# Antibody variants against an HTH arsR-type domain-containing protein

The target is an HTH arsR-type domain-containing protein: MENKYQNNAKVFKALCDPNRLMIMEMLQSGERCACEILEDLQIGQSTLSHHMKILCDSGLVDSRREGKWMYYSINKEGCEAAKNLLDEITSQKESNNVGGQKCEC

The starting antibody Fv, with heavy (H:) and light (L:) chains each numbered sequentially: VH: QVQLVQSGAEVKKPGASVKVSCKASGYNFTDQAMHWVRQAPGQGLEWMGYIFIEEDMAKYHQNFKDRVTMTRDTSISTAYMELSRLRSDDTAVYYCARKLPGIPLITSFYYWGQGTTVTVSS VL: DIVMSQSPSSLSASVGDRVTITCKSSQSLYGNTIYYNSVAWYQQKPGKSPKLLIYWISKRLSGVPDRFSGSGSGTDFTLTISSLQPEDFATYYCQQKLRYYTFGQGTKLEIK

Predicted starting complex, target first:
Amino acid sequence: MENKYQNNAKVFKALCDPNRLMIMEMLQSGERCACEILEDLQIGQSTLSHHMKILCDSGLVDSRREGKWMYYSINKEGCEAAKNLLDEITSQKESNNVGGQKCEC
Amino acid sequence: QVQLVQSGAEVKKPGASVKVSCKASGYNFTDQAMHWVRQAPGQGLEWMGYIFIEEDMAKYHQNFKDRVTMTRDTSISTAYMELSRLRSDDTAVYYCARKLPGIPLITSFYYWGQGTTVTVSS
Amino acid sequence: DIVMSQSPSSLSASVGDRVTITCKSSQSLYGNTIYYNSVAWYQQKPGKSPKLLIYWISKRLSGVPDRFSGSGSGTDFTLTISSLQPEDFATYYCQQKLRYYTFGQGTKLEIK
């Protein structure tokens, strides 16, 4: 069982790769066949499968099979959740001022 | 050394089909898509489509999709383009081409076959 | 679909001249973020296959003389040859990619 920090980290790990960022941008215009992504990135099928598993496991991308081919699209709900997560973890909270002390280094 | 060597010139009558071959060497044939581009006499270049070699799957330009078939034979590292129901305006030089490998989002063709002249005349 | 319009369609020039060839896309690459820089330029001599000169608008391929340069943005792109040499007389094509790979109709550069 993974804690919330392990689950949340999957989102950021999914985006921490140039190929996966390019794939996300490709999907902005709509659903794409794996073949189009293979041709544009000039990568092999096993490499693409690896990237797409990471993106799908993170909730950012949906997949479907039609015949022998996989098709990928943006998961709108997953992407909205990821934006909200980033906003939450980077928000400065009001200080409660309980016991704060300078770190001496 | 990457080489793309195409089959020889063809003379066809309208309504026939032509199958042009492109034998690749000097790289892993299954790692790359093969593109086909034609050029009518005195005219510009026209992209026809490509085939993913490993997956044996092709994507065609809308203008050709009902008449063109792209295939390959990995045992002899050869790609094929077959154009059916030929018309006189299909007279052209047909090229196989591929992109420079290993560069994501490169959209330009670095390696070209020598071209195959197809003449369609009655 | 996208149309690439080249101008001029032909051009006469002398050795040593500076020439500029223009290519205009019917749709801005700016509106397609993944292919925003997909413009390439090719040289083709009679009876020969096209030769890639420049890709990604302005990136000169290794071994291409530095007298060849590319520039542009949006819908307007140029190939410049700063000082023509005898071997530069050829036909030049621009090319871009959005959904398909699309070539300009060509510019024939002839000796004056």
């Amino acid at each position: 069982m993974e804690n919330k920090y392990q689950n949340n980290a999957k989102v950021f790990k999914a985006l921490c790769d140039p190929n996966r960022l390019m794939i996300m941008e490709m999907l902005q215009s709509g659903e794409r066949c794996a073949c189009e992504i293979l041709e544009d990135l000039q990568i092999g099928q096993s490499t693409l499968s690896h990237h797409m598993k990471i993106l799908c496991d993170s909730g950012l991308v949906d997949s479907r099979r039609e015949g022998k081919w996989m098709y990928y699209s943006i998961n709108k709900e997953g992407c909205e959740a990821a934006k909200n997560l980033l906003d939450e973890i980077t928000s400065q909270k009001e200080s409660n001022n309980v016991g704060g002390q300078k770190c001496e280094c | 050394q990457v080489q793309l060597v195409q089959s020889g010139a063809e003379v066809k009558k309208p309504g026939a089909s032509v199958k042009v071959s492109c034998k690749a060497s000097g790289y892993n044939f299954t790692d790359q898509a093969m593109h086909w581009v034609r050029q009518a006499p005195g005219q510009g270049l026209e992209w026809m489509g490509y085939i993913f070699i490993e997956e044996d799957m092709a994507k065609y330009h809308q203008n050709f999709k009902d008449r063109v078939t792209m295939t390959r034979d990995t045992s002899i590292s050869t790609a094929y383009m077959e154009l059916s129901r030929l018309r006189s305006d299909d007279t052209a030089v047909y090229y196989c081409a591929r992109k420079l490998p290993g560069i994501p989002l490169i959209t330009s063709f670095y390696y070209w076959g020598q071209g195959t002249t197809v003449t369609v005349s009655s | 679909d996208i149309v690439m319009s080249q101008s001029p369609s032909s051009l006469s020039a002398s050795v040593g001249d500076r020439v500029t060839i223009t290519c205009k896309s019917s749709q801005s690459l700016y509106g397609n973020t993944i292919y925003y820089n997909s413009v390439a330029w090719y040289q083709q001599k009679p009876g020969k296959s096209p030769k890639l000169l420049i890709y990604w608008i302005s990136k000169r391929l290794s071994g291409v003389p530095d007298r060849f340069s590319g520039s542009g943005s949006g819908t307007d792109f140029t190939l410049t040859i700063s000082s023509l040499q005898p071997e530069d007389f050829a036909t030049y094509y621009c090319q871009q990619k959005l959904r398909y790979y699309t070539f300009g109709q060509g510019t024939k550069l002839e000796i004056k």

Nothing here is measured experimentally; the structures and binding effects are all computational predictions.

1. The thing to know about H:Y50H + H:M57F is that it is predicted to weaken the interaction with the target. H:Tyr50 rests against the target's Glu39, a contact that the smaller histidine gives up, and H:His35 and L:Tyr101 lose their hydrogen bonds to that glutamate too. H:Phe57 meets the target's Cys35 and Trp69 just as methionine does. This points toward position 50, though the pair cannot separate the effects. The starting design remains the running best.

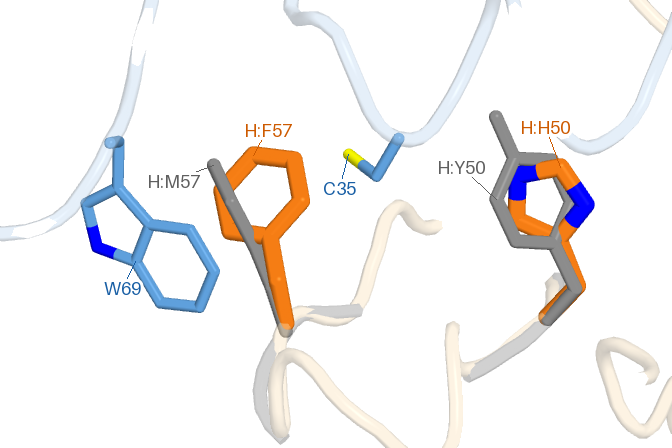
H:Y50H + H:M57F with the old binder laid onto the new pose, showing old side chains in gray, new ones in orange and the target's Cys35 and Trp69 in blue. These views use one predicted model apiece and draw its polar contacts as dashes; a bond that most other predictions lack is treated as absent in the text.

2. Of the two, the running best and the H:E55D variant, neither is predicted to be the better binder. The shorter acid in CDR-H2 still lies against the target's Trp69 and carries the same charge. Elsewhere, the salt bridge from L:Lys97 to the target's Asp40 disappears at no evident cost. The substitution is not kept.

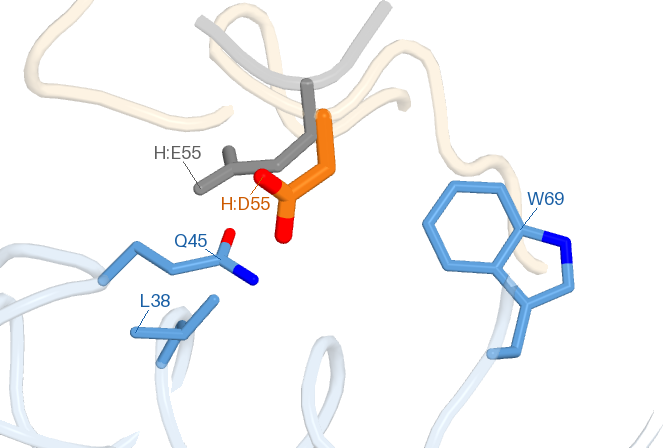
H:E55D beside the target's Leu38, Gln45 and Trp69.

3. H:Q32G + H:E55M seems to enhance predicted affinity. H:Gln32 only grazes the target's Gln42, so glycine sacrifices little contact. At position 55, methionine trades glutamate's contact with the target's Trp69 for contacts with Leu38 and Gln45. A flexible nonpolar side chain plausibly suits the leucine surface better than an acid does, although neither substitution is tested alone. Both carry forward in the new running best.

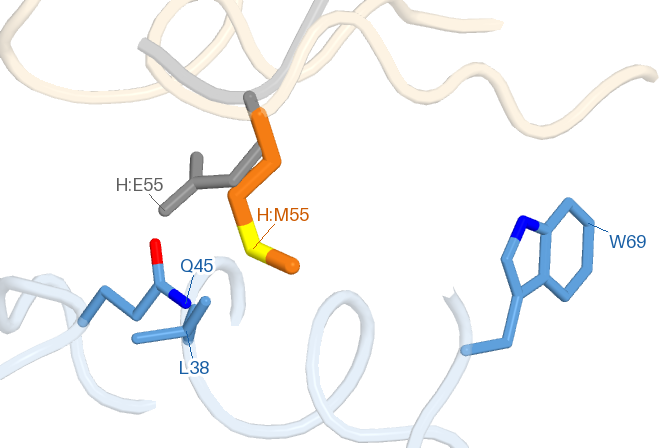
H:E55M with the target's Leu38, Gln45 and Trp69.

4. Relative to the running best, L:Y36K makes the modelled interaction stronger. Neither tyrosine nor lysine holds a lasting contact with the target from this CDR-L1 position. On the other chain, H:Lys99 newly settles against the target's Gln42. Extra positive charge may complement an acidic binding site, but direct contacts do not explain the gain. This design becomes the running best.

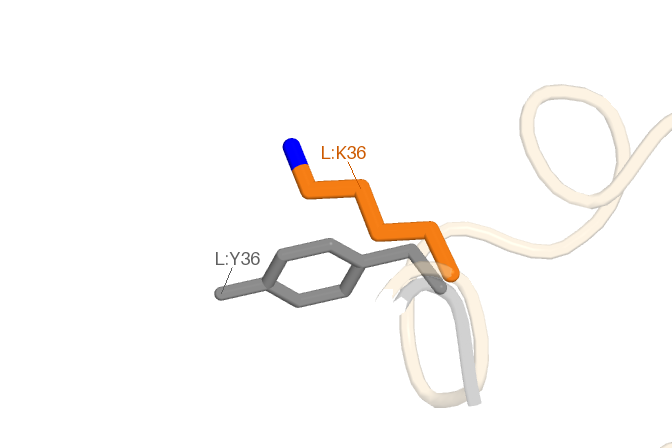
L:Y36K, with no target residue close enough to draw.

5. The H:S108A variant's affinity is estimated to be close to that of the running best. The substitution removes a hydroxyl from CDR-H3, but neither serine nor alanine engages the target, so there is apparently little to lose or gain. Serine stays.

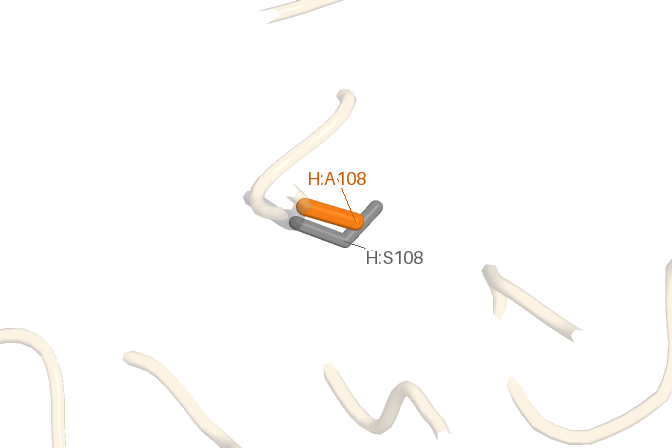
H:S108A, with no target residue within drawing range.

6. According to the prediction, L:V39L makes the binder no better or worse at holding the target. Leucine adds a little hydrophobic bulk to CDR-L1 at a position where neither side chain makes a stable target contact. The running best keeps valine.

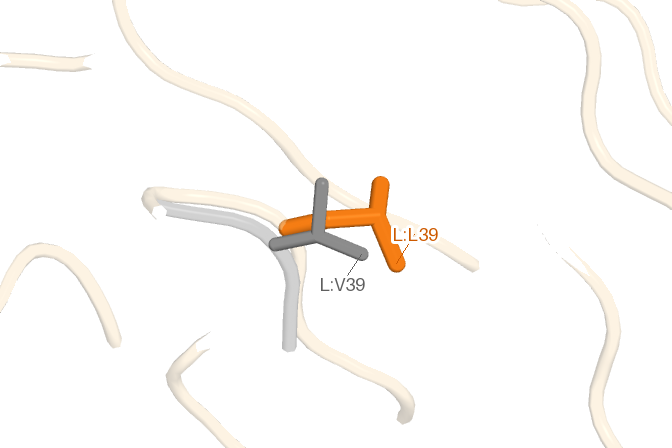
L:V39L, with no target residue near enough to show.

7. The thing to know about H:F52V is that it strengthens the computed interaction. H:Phe52 lies across the target's Cys35, Leu38 and Glu39. Valine lets go of Leu38 but keeps the others, while nearby H:Met55 gains contact with Cys35. The ring may be bulkier than this spot needs, with a compact hydrophobe allowing CDR-H2 to fit more snugly. H:Val52 joins the running best.

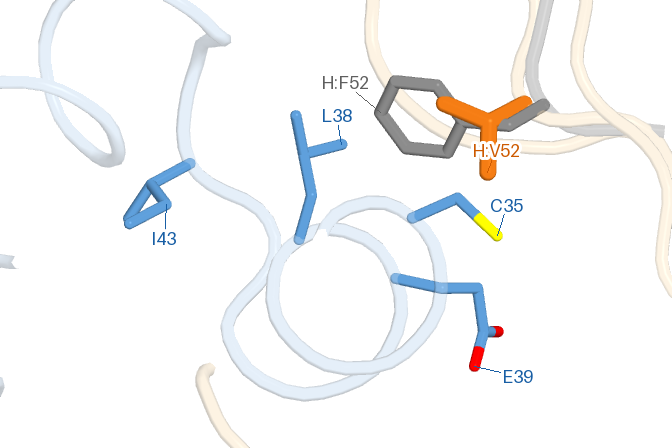
H:F52V among the target's Cys35, Leu38, Glu39 and Ile43.

8. Between the running best and the H:V52N + H:M57A variant, the better predicted binder is the running best. Polar asparagine abandons valine's contacts with the target's Cys35 and Glu39 and merely brushes Leu38. Alanine keeps the target's Trp69 but lacks methionine's reach to Cys35 and Lys68. H:Met55 also leaves Cys35. Thinner nonpolar cover there probably outweighs a new hydrogen bond from H:Tyr50 to the cysteine's backbone, though neither substitution can be blamed alone.

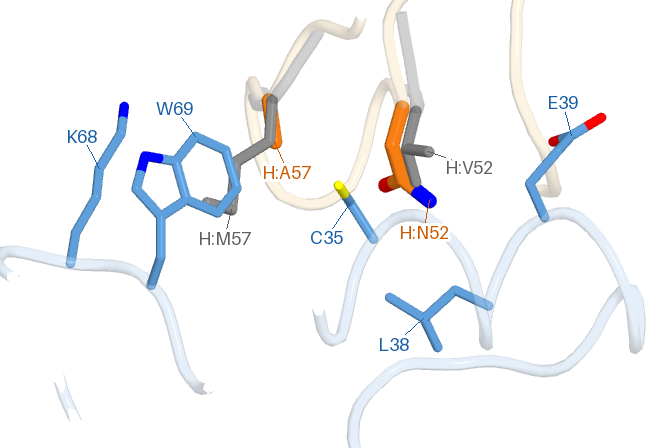
H:V52N + H:M57A with the target's Cys35, Leu38, Glu39, Lys68 and Trp69.

9. L:T33Y seems to leave predicted affinity intact. Threonine hydrogen-bonds to the target's Glu25, whereas tyrosine leans on Ser29, and the backbone of L:Ile34 loses its own bond to Glu25. Meanwhile L:Arg99 gains a hydrogen bond to the target's Glu31 backbone and a contact with Arg32. The exchange appears roughly even, and threonine is retained.

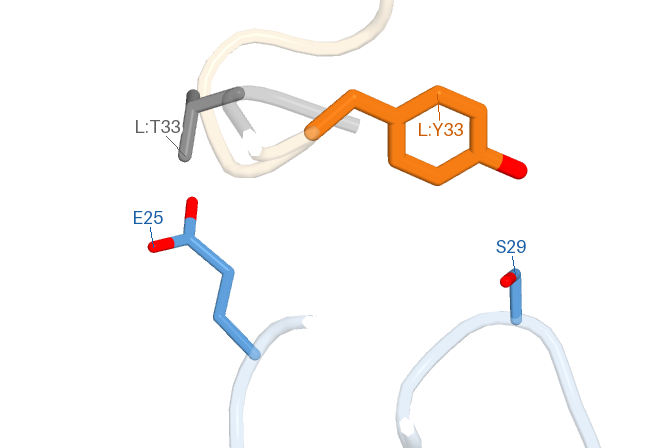
L:T33Y near the target's Glu25 and Ser29.

10. Relative to the running best, H:M55I makes the modelled interaction neither stronger nor weaker. Isoleucine misses the target's Ala34 but preserves methionine's contacts with Cys35, Leu38 and Gln45. This suggests that the patch accepts either a branched or an unbranched hydrophobe of about this size. Methionine remains in place.

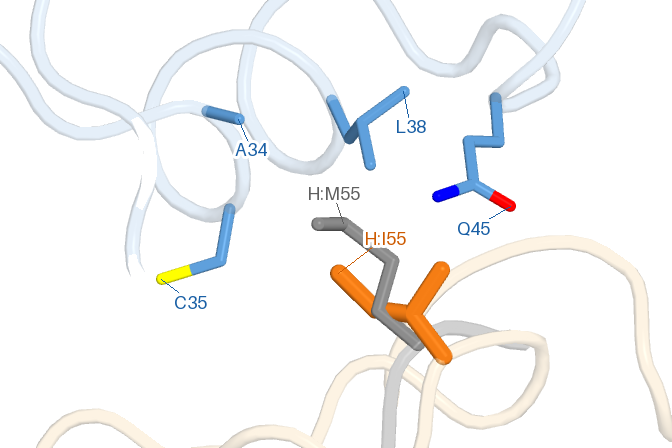
H:M55I beside the target's Ala34, Cys35, Leu38 and Gln45.

11. The H:Y50S + H:P104N variant's affinity is estimated to be far lower than that of the running best. Serine hydrogen-bonds to the target's Glu39 but lacks tyrosine's broad contact surface, and H:Lys99 switches its salt bridge from Glu39 to Asp40. In CDR-H3, asparagine keeps proline's contact with the target's Leu41 but loses Met22, and may also loosen the loop. Either substitution could contribute to the large drop, and both are discarded.

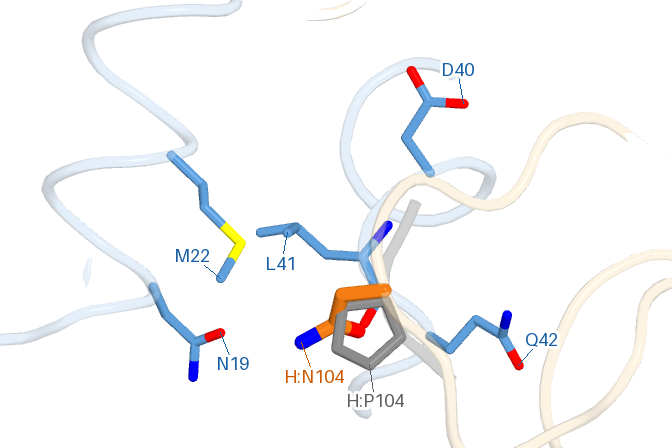
H:P104N with the target's Asn19, Met22, Asp40, Leu41 and Gln42.

12. According to the prediction, L:N32S leaves the binder about as good at holding the target. Asparagine hydrogen-bonds to the backbone of the target's Glu25, while the shorter serine has no persistent partner. The bond may be worth little because water can replace it. The running best is unchanged.

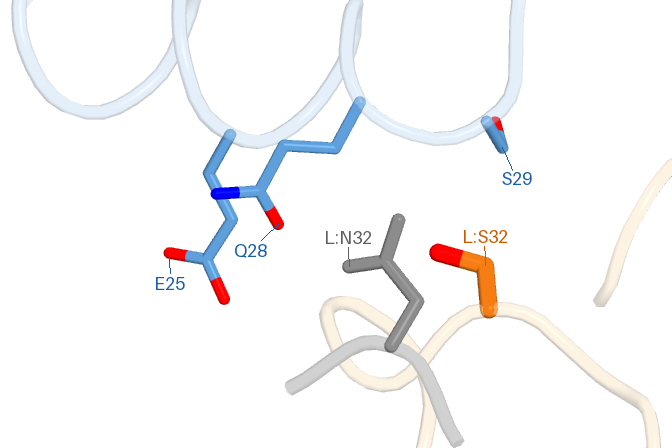
L:N32S near the target's Glu25, Gln28 and Ser29.

13. The thing to know about H:Y50K + L:I34Y is that it is expected to weaken binding. Lysine forms a salt bridge with the target's Glu39, but H:Lys99 loses its hydrogen bond to that residue's backbone. L:Ile34 nestles against the target's Met22, Glu25 and Met26, whereas tyrosine touches only Glu25 and drops the backbone hydrogen bond to it. The new charge pair apparently cannot repay the combined losses, so neither substitution is kept.

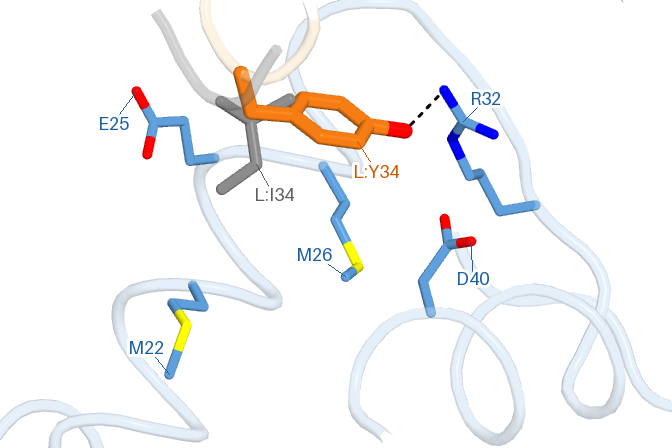
L:I34Y with the target's Met22, Glu25, Met26, Arg32 and Asp40.

14. Of the running best and the L:Y101D variant, the better binder is computed to be the running best. The CDR-L3 tyrosine hydrogen-bonds to the target's Glu39, while aspartate makes no lasting contact. H:Lys99 also loses its salt bridge and hydrogen bond to Glu39, although H:Ala33 gains contacts there. A short, negative side chain probably disrupts the network around this glutamate by removing a donor and adding like charge.

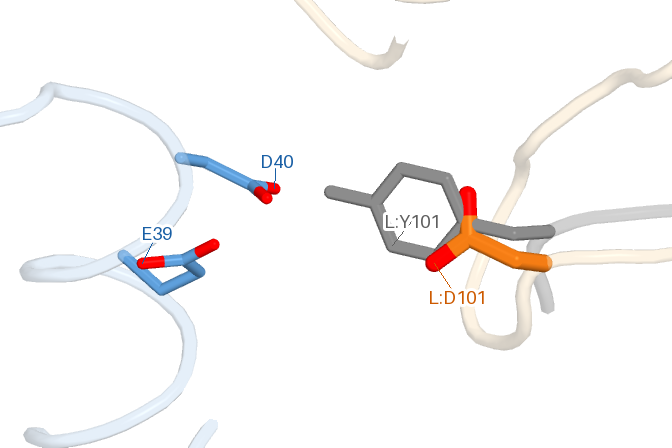
L:Y101D beside the target's Glu39 and Asp40.

15. H:Y50Q seems to diminish predicted affinity. Glutamine only skims the target's Cys35, Glu36 and Glu39, where tyrosine sits firmly against Glu39. The target's Gln42 also loses its contact with H:Lys99 and its hydrogen bond to the H:Ile103 backbone. Because position 50 changes alone here, this is the clearest evidence that tyrosine matters, perhaps as a broad support for the surrounding contacts. Tyrosine stays.

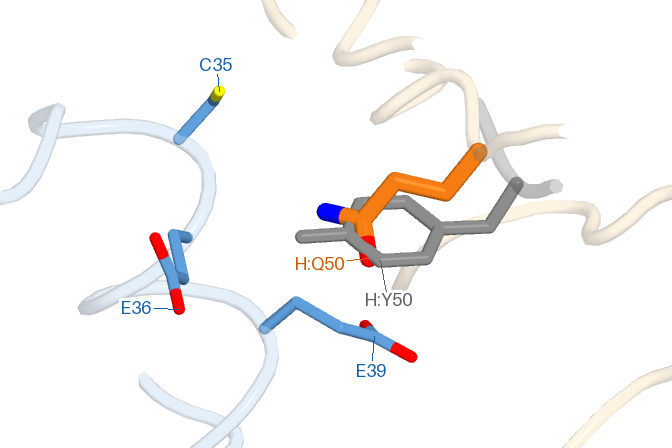
H:Y50Q with the target's Cys35, Glu36 and Glu39.

16. Relative to the running best, L:T33H makes the predicted interaction neither stronger nor weaker. Histidine gives up threonine's hydrogen bond to the target's Glu25 for a glancing touch on Ser29. L:Ile34 also loses its backbone bond to Glu25 and its contact with Met22. As with tyrosine at this position, the Glu25 bonds appear dispensable. The substitution is not carried forward.

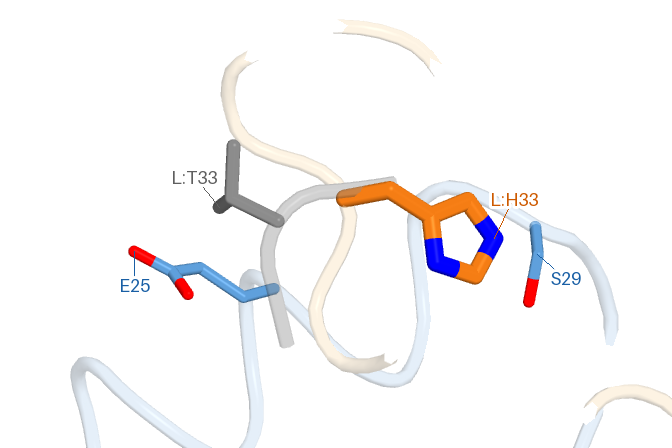
L:T33H near the target's Glu25 and Ser29.

The best overall is design 7, which carries H:Q32G + H:F52V + H:E55M + L:Y36K. It is predicted to bind far better than the start, and its interface is modelled with confidence.

Its sequence is: VH: QVQLVQSGAEVKKPGASVKVSCKASGYNFTDGAMHWVRQAPGQGLEWMGYIVIEMDMAKYHQNFKDRVTMTRDTSISTAYMELSRLRSDDTAVYYCARKLPGIPLITSFYYWGQGTTVTVSS VL: DIVMSQSPSSLSASVGDRVTITCKSSQSLYGNTIYKNSVAWYQQKPGKSPKLLIYWISKRLSGVPDRFSGSGSGTDFTLTISSLQPEDFATYYCQQKLRYYTFGQGTKLEIK

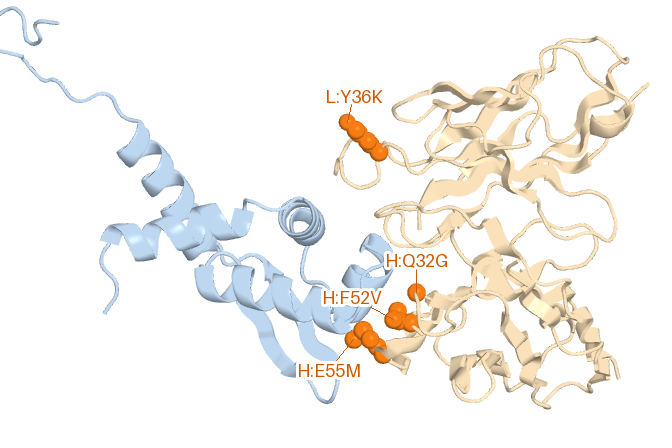
The whole final complex, with the target pale blue, the binder pale orange and side chains that differ from the start as orange spheres.

What does this target want from a binder? The predictions favor a well-supported network around its Glu39: hydrogen bonds from H:His35 and L:Tyr101, a salt bridge from H:Lys99, and the ring of H:Tyr50 alongside. In the best design, the target's Asp40 pairs with L:Tyr35 and L:Lys97, while the CDR-H3 backbone bonds to Asp40 and Gln42.

Around this polar center, the predictions favor fitted nonpolar side chains. The target's Cys35 and Leu38 region suits compact H:Val52 and either H:Met55 or H:Ile55, with H:Met57 extending to Trp69. L:Ile34 and H:Pro104 cover the target's Met22, Met26 and Leu41 between them, though they, like H:Met57, are only varied in pairs. L:Lys36 is preferred to tyrosine without any steady contact, and light-chain positions 32 and 33 tolerate the alternatives tried.

The predictions argue against replacing H:Tyr50, putting an acid in place of L:Tyr101, or stripping nonpolar cover from the target's Cys35, even when the change offers a new hydrogen bond or salt bridge.